# Minibinder variants against a gastropod MD-2-related lipid-recognition protein

The target is an MD-2-related lipid-recognition domain-containing protein from Gastropoda.

Target sequence: MATVFVFLLTIVSGVFSEHTKLEWTDCGTDPAYFTINKVDVSPMPIEVPGDIALTVGAVSNKTVTQGDIKISVKRHTFIGDITIPCLFHVGSCEYKDTCTLLDRMEKENWAGIMGGIGTQVRGLLSSIGITSFCNIQARSLDVQSYKLKLPPIPSILSFFAEGDYSAHVTATEAASGHQVACLDLKLSIKKHKDKTCTGWFCGRRRDLH

Starting binder: GLPEELIQLARDSFKEAVIEAVEEGDDKLAEQIIDAFEILLEANGVNDDEYMRKFRIEMAEKAQERREAQ

Predicted starting complex, target first:
């Protein structure tokens, strides 16, 4: 009796525990161009605003030309899963034409945050010798603990701030339709604690009424 | 579809965000948040046209009240 009860409590606790390490899977099928060997984001949970350290290892056997990226995001809660749609180019979006993607992010600054993110991604790619998304030669990629600064969550996305998330990320070569990469991620985001907020109802302010 | 409790949590969260935008006088942001809310509900197969109609009316009334109080 007690053993079954403890086992059930373990399962329930595991379902509602925030992630303490990024969970990832290479969902690529043969013959995807990239094989992903490692992915990590530290700290986990990710604190927003705040810094993260990104680690990515991958190998490509083919030159990758113009691609399209599709992201599908869900938020997981104790009482159900929420599909996160594409809102202001953030969330479950398709990002066509990787050749111009970073330029468009920087110029248009989607949701007030994606310009800065685009600049930092460009910096990351430059650090490993990639200056063009149009023609990435076959190579191994090794990014170790690259620092990224995450901005505050904009008010138009405030519902998506904290929580447990899963993302399905695919990249496809536009001309051929071939799968370039596929990555499944599970992660947790927490909001930077407001030191002026005390008590059990943090995040609810009297002045919002 | 989503459990009713989760739908209600979403309704409460978006209402607070819209009210904050209205109180700051940012009517464009308020409209963007209302539109985002409807898109979220549609993506989850739980949009309620009658609720959204009433929600938009309520928020428009709050915006008018703010303008008259200046």
């Amino acid at each position: 009796m007690a053993t079954v009860f403890v086992f059930l409590l373990t399962i329930v606790s595991g379902v509602f525990s925030e992630h303490t390490k990024l969970e990832w899977t290479d969902c690529g099928t043969d013959p995807a161009y990239f094989t992903i060997n490692k992915v990590d984001v530290s700290p986990m949970p990710i604190e927003v605003p705040g810094d993260i350290a990104l680690t990515v290892g991958a190998v490509s056997n083919k030159t990758v030309t113009q691609g399209d990226i599709k992201i599908s995001v869900k938020r997981h809660t104790f009482i159900g899963d929420i599909t996160i749609p594409c809102l202001f180019h953030v969330g479950s979006c398709e990002y066509k034409d990787t050749c111009t993607l970073l330029d468009r992010m920087e110029k248009e600054n989607w949701a007030g945050i994606m310009g800065g993110i685009g600049t930092q991604v460009r910096g990351l790619l430059s650090s490993i010798g990639i200056t063009s998304f149009c023609n990435i030669q076959a190579r191994s990629l090794d990014v170790q603990s690259y620092k990224l600064k995450l901005p505050p969550i904009p008010s138009i996305l405030s519902f998506f701030a904290e929580g447990d998330y899963s993302a399905h990320v695919t990249a496809t070569e536009a001309a051929s339709g071939h799968q370039v990469a596929c990555l499944d991620l599970k992660l947790s985001i927490k909001k930077h604690k407001d030191k002026t907020c005390t008590g059990w109802f943090c995040g609810r302010r009297r002045d919002l009424h | 579809g989503l459990p009713e409790e989760l739908i209600q949590l979403a309704r409460d969260s978006f209402k607070e965000a819209v009210i904050e935008a209205v109180e700051e006088g940012d009517d464009k942001l308020a409209e963007q948040i209302i539109d985002a809310f409807e898109i979220l509900l549609e993506a989850n197969g739980v949009n309620d046209d009658e609720y959204m109609r009433k929600f938009r009316i309520e928020m428009a009334e709050k915006a008018q009240e703010r303008r008259e109080a200046q």

All structures and binding changes here come from a computational model, not from measurement.

## The helices beside target F88 and I156

The first design makes the substitutions L29->R and Q32->R in binder helix 2, where L29 rests against target I156 and Q32 against target F88. I'd call the pair a predicted loser for binding the target, so the starting binder remains the baseline. R32 reaches both F88 and I156, but R29 only grazes target S155 and I156. Trading a leucine for a charged side chain probably leaves this hydrophobic patch less well covered.

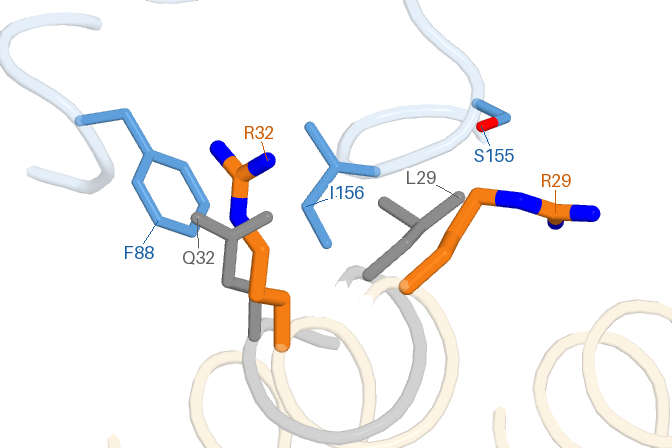
L29->R and Q32->R near target F88, S155 and I156, with old side chains gray, new ones orange and target residues blue. These views use one predicted model apiece and draw its polar contacts as dashes; the text counts only contacts that most of the models share.

Next come S13->M in helix 1 and A36->Y in helix 2. Binder S13 just brushes target F159, while A36 sits against target L87 and F88. What the pair produces, where the target is concerned, is weaker predicted binding. The binder shifts, with M13 meeting target W200 and Y36 meeting target P85, L87 and F160, while binder L2, Q32 and I39 lose contacts. The tyrosine may be too bulky, though neither substitution is tested alone.

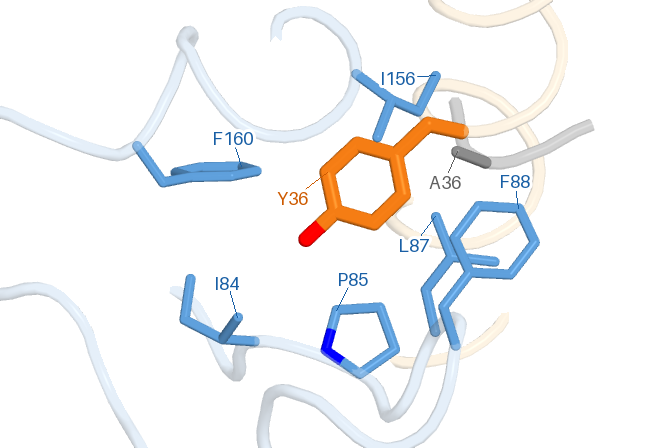
A36->Y among target P85, L87, F88 and F160.

## The binder's N-terminal end and the target P85 patch

E5->W changes a helix 1 glutamate that only skims target I79. Re: E5->W on this binder, it is predicted to bind the target far more loosely. The model cannot place the binder with confidence, so there are no new contacts to explain the drop.

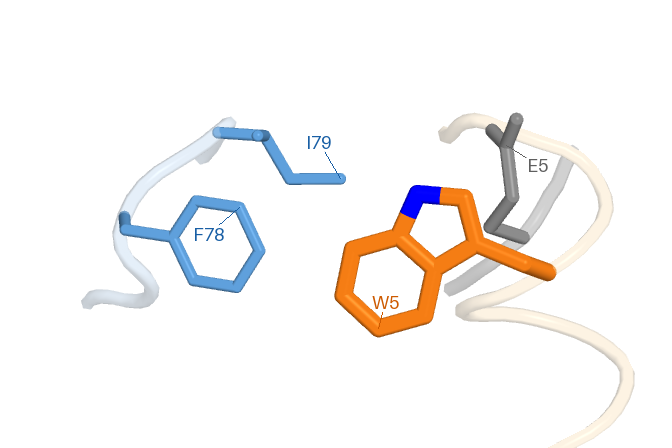
E5->W beside target F78 and I79.

Another design combines E5->L, at that same light contact, with L40->Q in helix 2, where the leucine lies against target P85. The combination is a large loss for predicted binding. Again no reliable placement emerges. A polar amide on a nonpolar surface is a plausible cause, but position 5 could also be responsible.

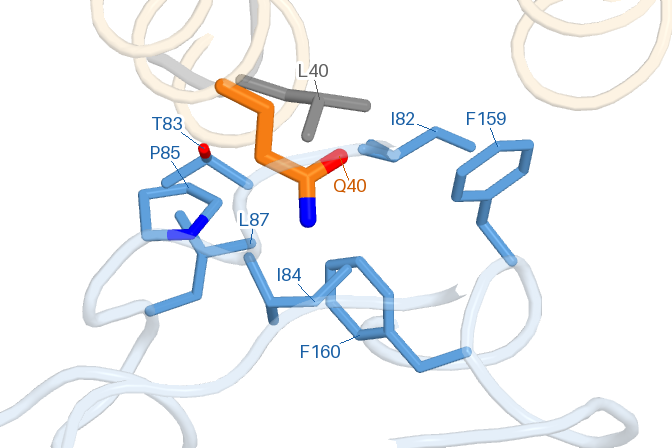
L40->Q, overlaid on the baseline pose, near target I82, P85, F159 and F160.

## Around the target's S155 to F160 loop

S13->V replaces the helix 1 serine at the edge of target F159. I'd call S13->V a winner for modelled binding, and it becomes the baseline. The valine packs against target S158 and F159, probably giving the aromatic ring a better partner than a hydroxyl. The binder also shifts: its P3 and E5 settle on target I79 and its L6 reaches target T77, while its L2 leaves target I82.

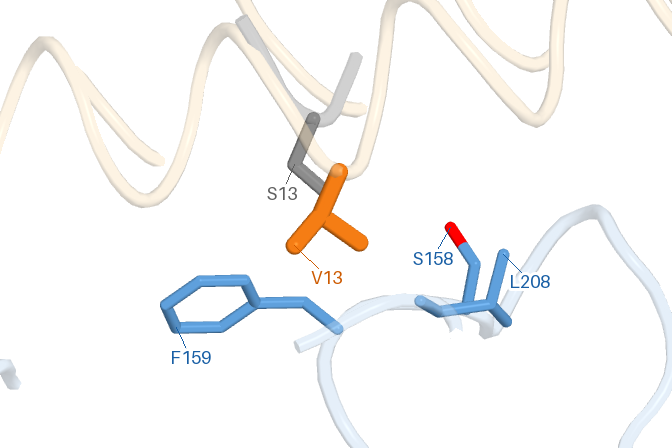
S13->V next to target S158 and F159.

On that baseline, A17->L in helix 1 comes with Q32->Y. Binder A17 scarcely reaches target S155 and S158, and Q32 now touches target F88 and I156. What these substitutions produce is weaker computed binding. L17 meets S155 and Y32 keeps F88, but binder positions 29 and 32 both lose I156, and P3 and E5 come off target I79. The larger side chains seem to cost more packing than they add.

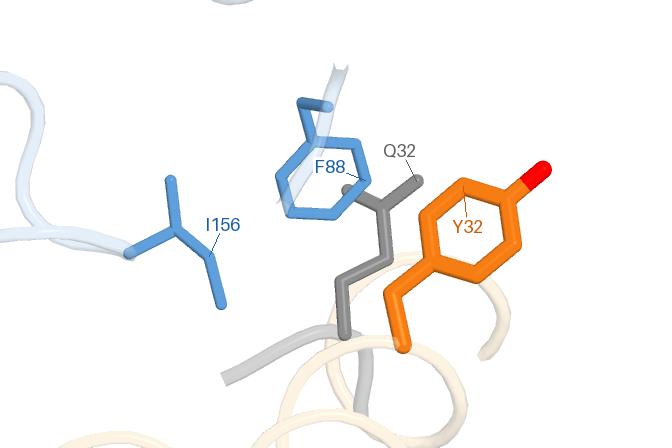
Q32->Y with target F88 and I156.

L9->E changes a helix 1 leucine that has no consistent target contact. Re: L9->E, the design is expected to bind about as well as the baseline, which stays as it is. E9 forms a salt bridge with target R75. The attraction may do little more than repay the cost of taking water away from the charges.

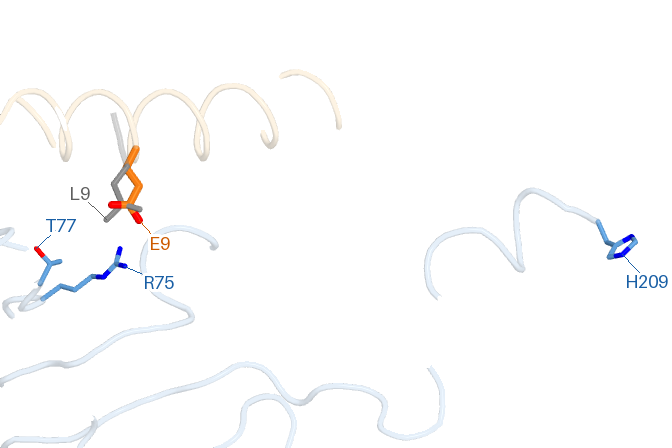
L9->E near target R75 and T77.

The next design pairs L9->E with I33->A, shortening a helix 2 side chain that leans on target I156. This pair is a predicted gain for binding, and both substitutions enter the baseline. A33 still touches I156, while E9 bridges to target R75 and also lies against target F159. Since L9->E alone is neutral, I33->A appears to make the difference, by itself or together with E9. A smaller residue may let the target loop sit more comfortably against the helices.

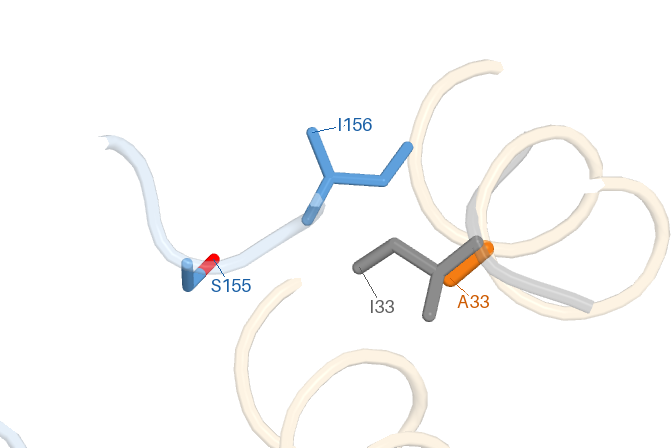
I33->A facing target S155 and I156.

A10->E and F14->R both fall in helix 1, where A10 contacts target F159 and F14 contacts target F159 and F160. I'd call this pair a heavy loser for predicted binding. No trustworthy bound arrangement results. The likely trouble is putting charges against phenylalanine rings, though I can't divide the blame between the substitutions.

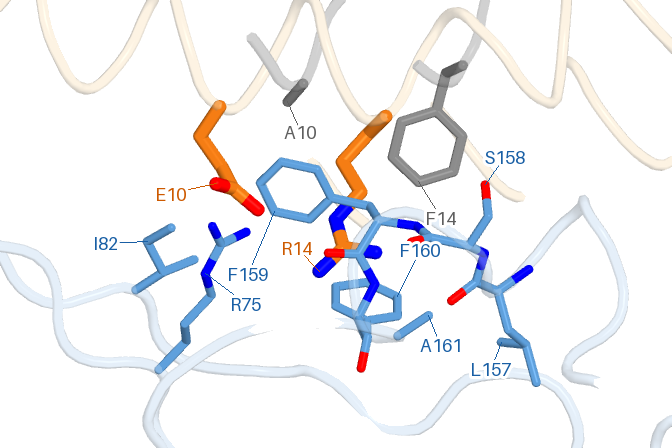
A10->E and F14->R, overlaid on the baseline pose, around target F159 and F160.

## Helix 2 over target P85 and L87

E16->Q alters a helix 1 residue with no lasting target contact, and its partner A36->I alters an alanine resting on target L87. What the two produce is much weaker predicted binding. I36 touches target L87, F88, I156 and F160, but the binder moves. Its E9 and A10 lose target F159, while new contacts form with target W200, F201 and R204. I suspect the branched isoleucine levers the binder out of position, and the added contacts don't compensate.

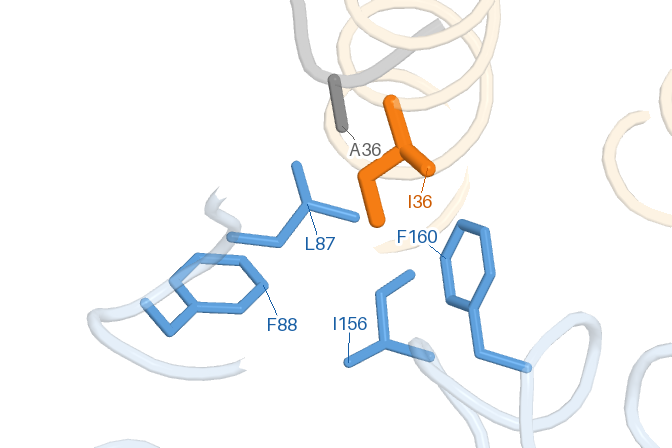
A36->I among target L87, F88, I156 and F160.

A36->K and A43->Q replace helix 2 alanines that touch target L87 and P85, respectively. Re: this pair, the model has it binding the target far more loosely. The binder's position is too uncertain to read contacts from. Crowding would fit the other designs that enlarge position 36, although each carries a second substitution.

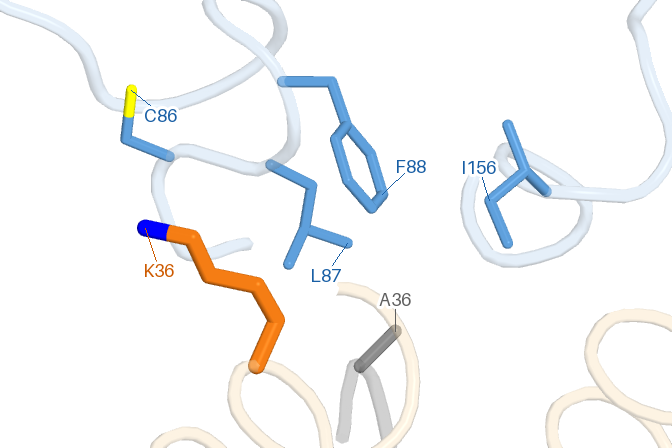
A36->K near target L87, F88 and I156.

Then come E5->K and L40->V. In the baseline, binder E5 lies on target I79, and L40 spans target P85, F159 and F160. The pair is a large loss for computed binding. K5 keeps I79, and V40 keeps P85 and F160 but no longer reaches F159. Valine may simply be too short, though the charge reversal at position 5 could matter as well.

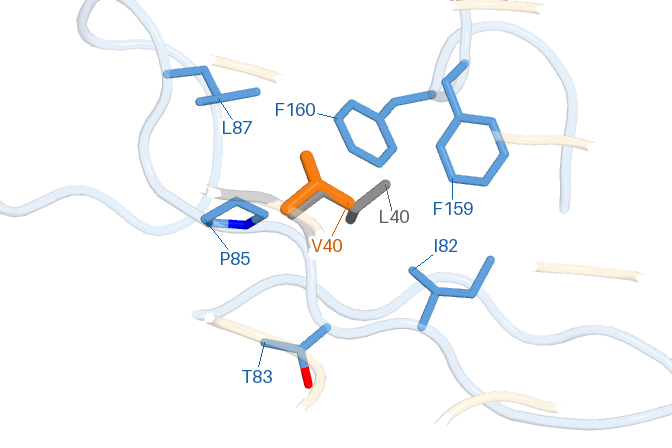
L40->V with target P85, F159 and F160.

## Along helix 1

L6->I and V13->A come together, with binder L6 touching target I79 and I82, and V13 touching target F159. I'd call the pair a winner for predicted binding, and both are carried into the baseline. I6 and A13 keep the same partners, so the contacts don't explain the gain. A subtly better fit, or alanine's stronger preference for helices compared with valine, could contribute.

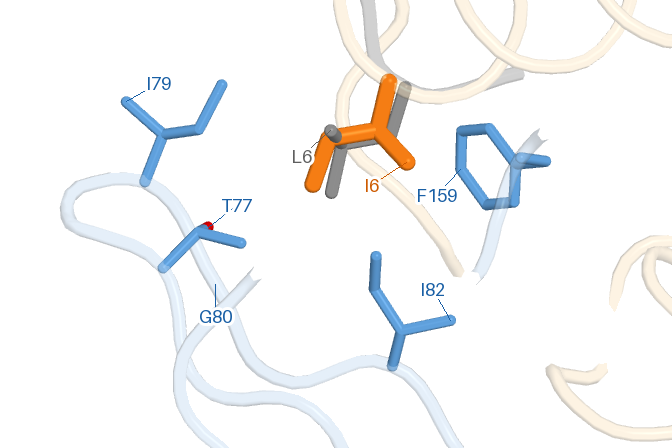
L6->I beside target I79, G80 and I82.

E16->T changes a binder glutamate that makes no regular contact with the target. What E16->T produces is weaker modelled binding. T16 finds no stable partner either, and binder N44 loses its packing against target I82. The cause is unclear, but threonine is a poorer helix former than glutamate and may act indirectly.

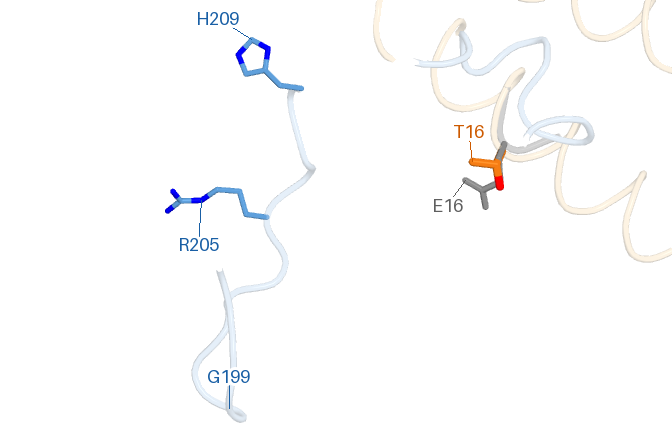
E16->T with target G199, R205 and H209.

A13->W replaces the binder alanine lying against target F159. A13->W is a large predicted loss for binding. The tryptophan reaches target I156, S158, F159 and R204, but binder E20 loses its hydrogen bond to target S155, and binder A33 and A36 lose I156 and F88, respectively. The big ring probably props apart surfaces that alanine or valine lets close.

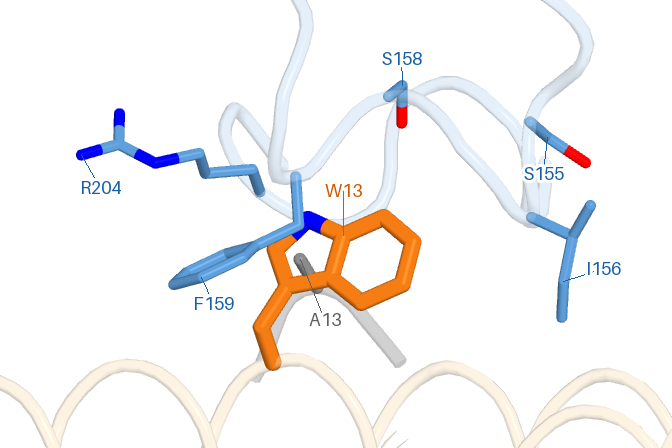
A13->W among target I156, S158, F159 and R204.

## The whole interface

The best design carries L6->I, L9->E, S13->A and I33->A, and is predicted to bind far better than the start, with a confidently modelled interface.

Final binder: GLPEEIIQEARDAFKEAVIEAVEEGDDKLAEQAIDAFEILLEANGVNDDEYMRKFRIEMAEKAQERREAQ

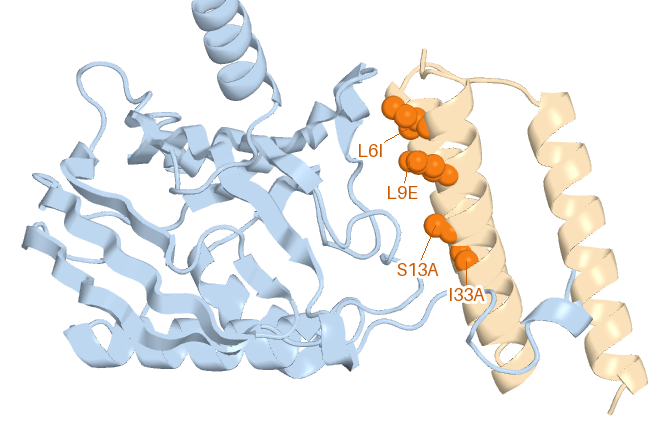
The final complex, with the target pale blue, the binder pale orange and side chains that differ from the start as orange spheres.

The predictions favor a mostly nonpolar face across both helices. Binder L2, P3 and I6 cover target I79 and I82, while binder A10, A13 and F14 meet target F159 and F160. On helix 2, Q32, A36, I39 and A43 line target P85, L87 and F88, and a leucine at 40 has the reach to link P85 with F159 and F160.

Small side chains are favored at binder positions 13 (alanine or valine), 33 (alanine, against target I156) and apparently 36. Polar residues supply hydrogen bonds, from binder E20 to target S155 and from binder N44 to the backbone of target T83, though neither position is varied. Binder E9 is accepted beside F159, but its salt bridge brings no predicted gain alone and is not among the final contacts.

The predictions argue against tryptophan at binder positions 5 or 13 and threonine at 16. Less certainly, because the evidence comes from paired substitutions, they disfavor charges at 10, 14 and 29, added bulk at 32 and 36, and a shorter or polar residue at 40. Overall, they reward side chains that keep the whole face seated over large ones that gain contacts at their neighbors' expense.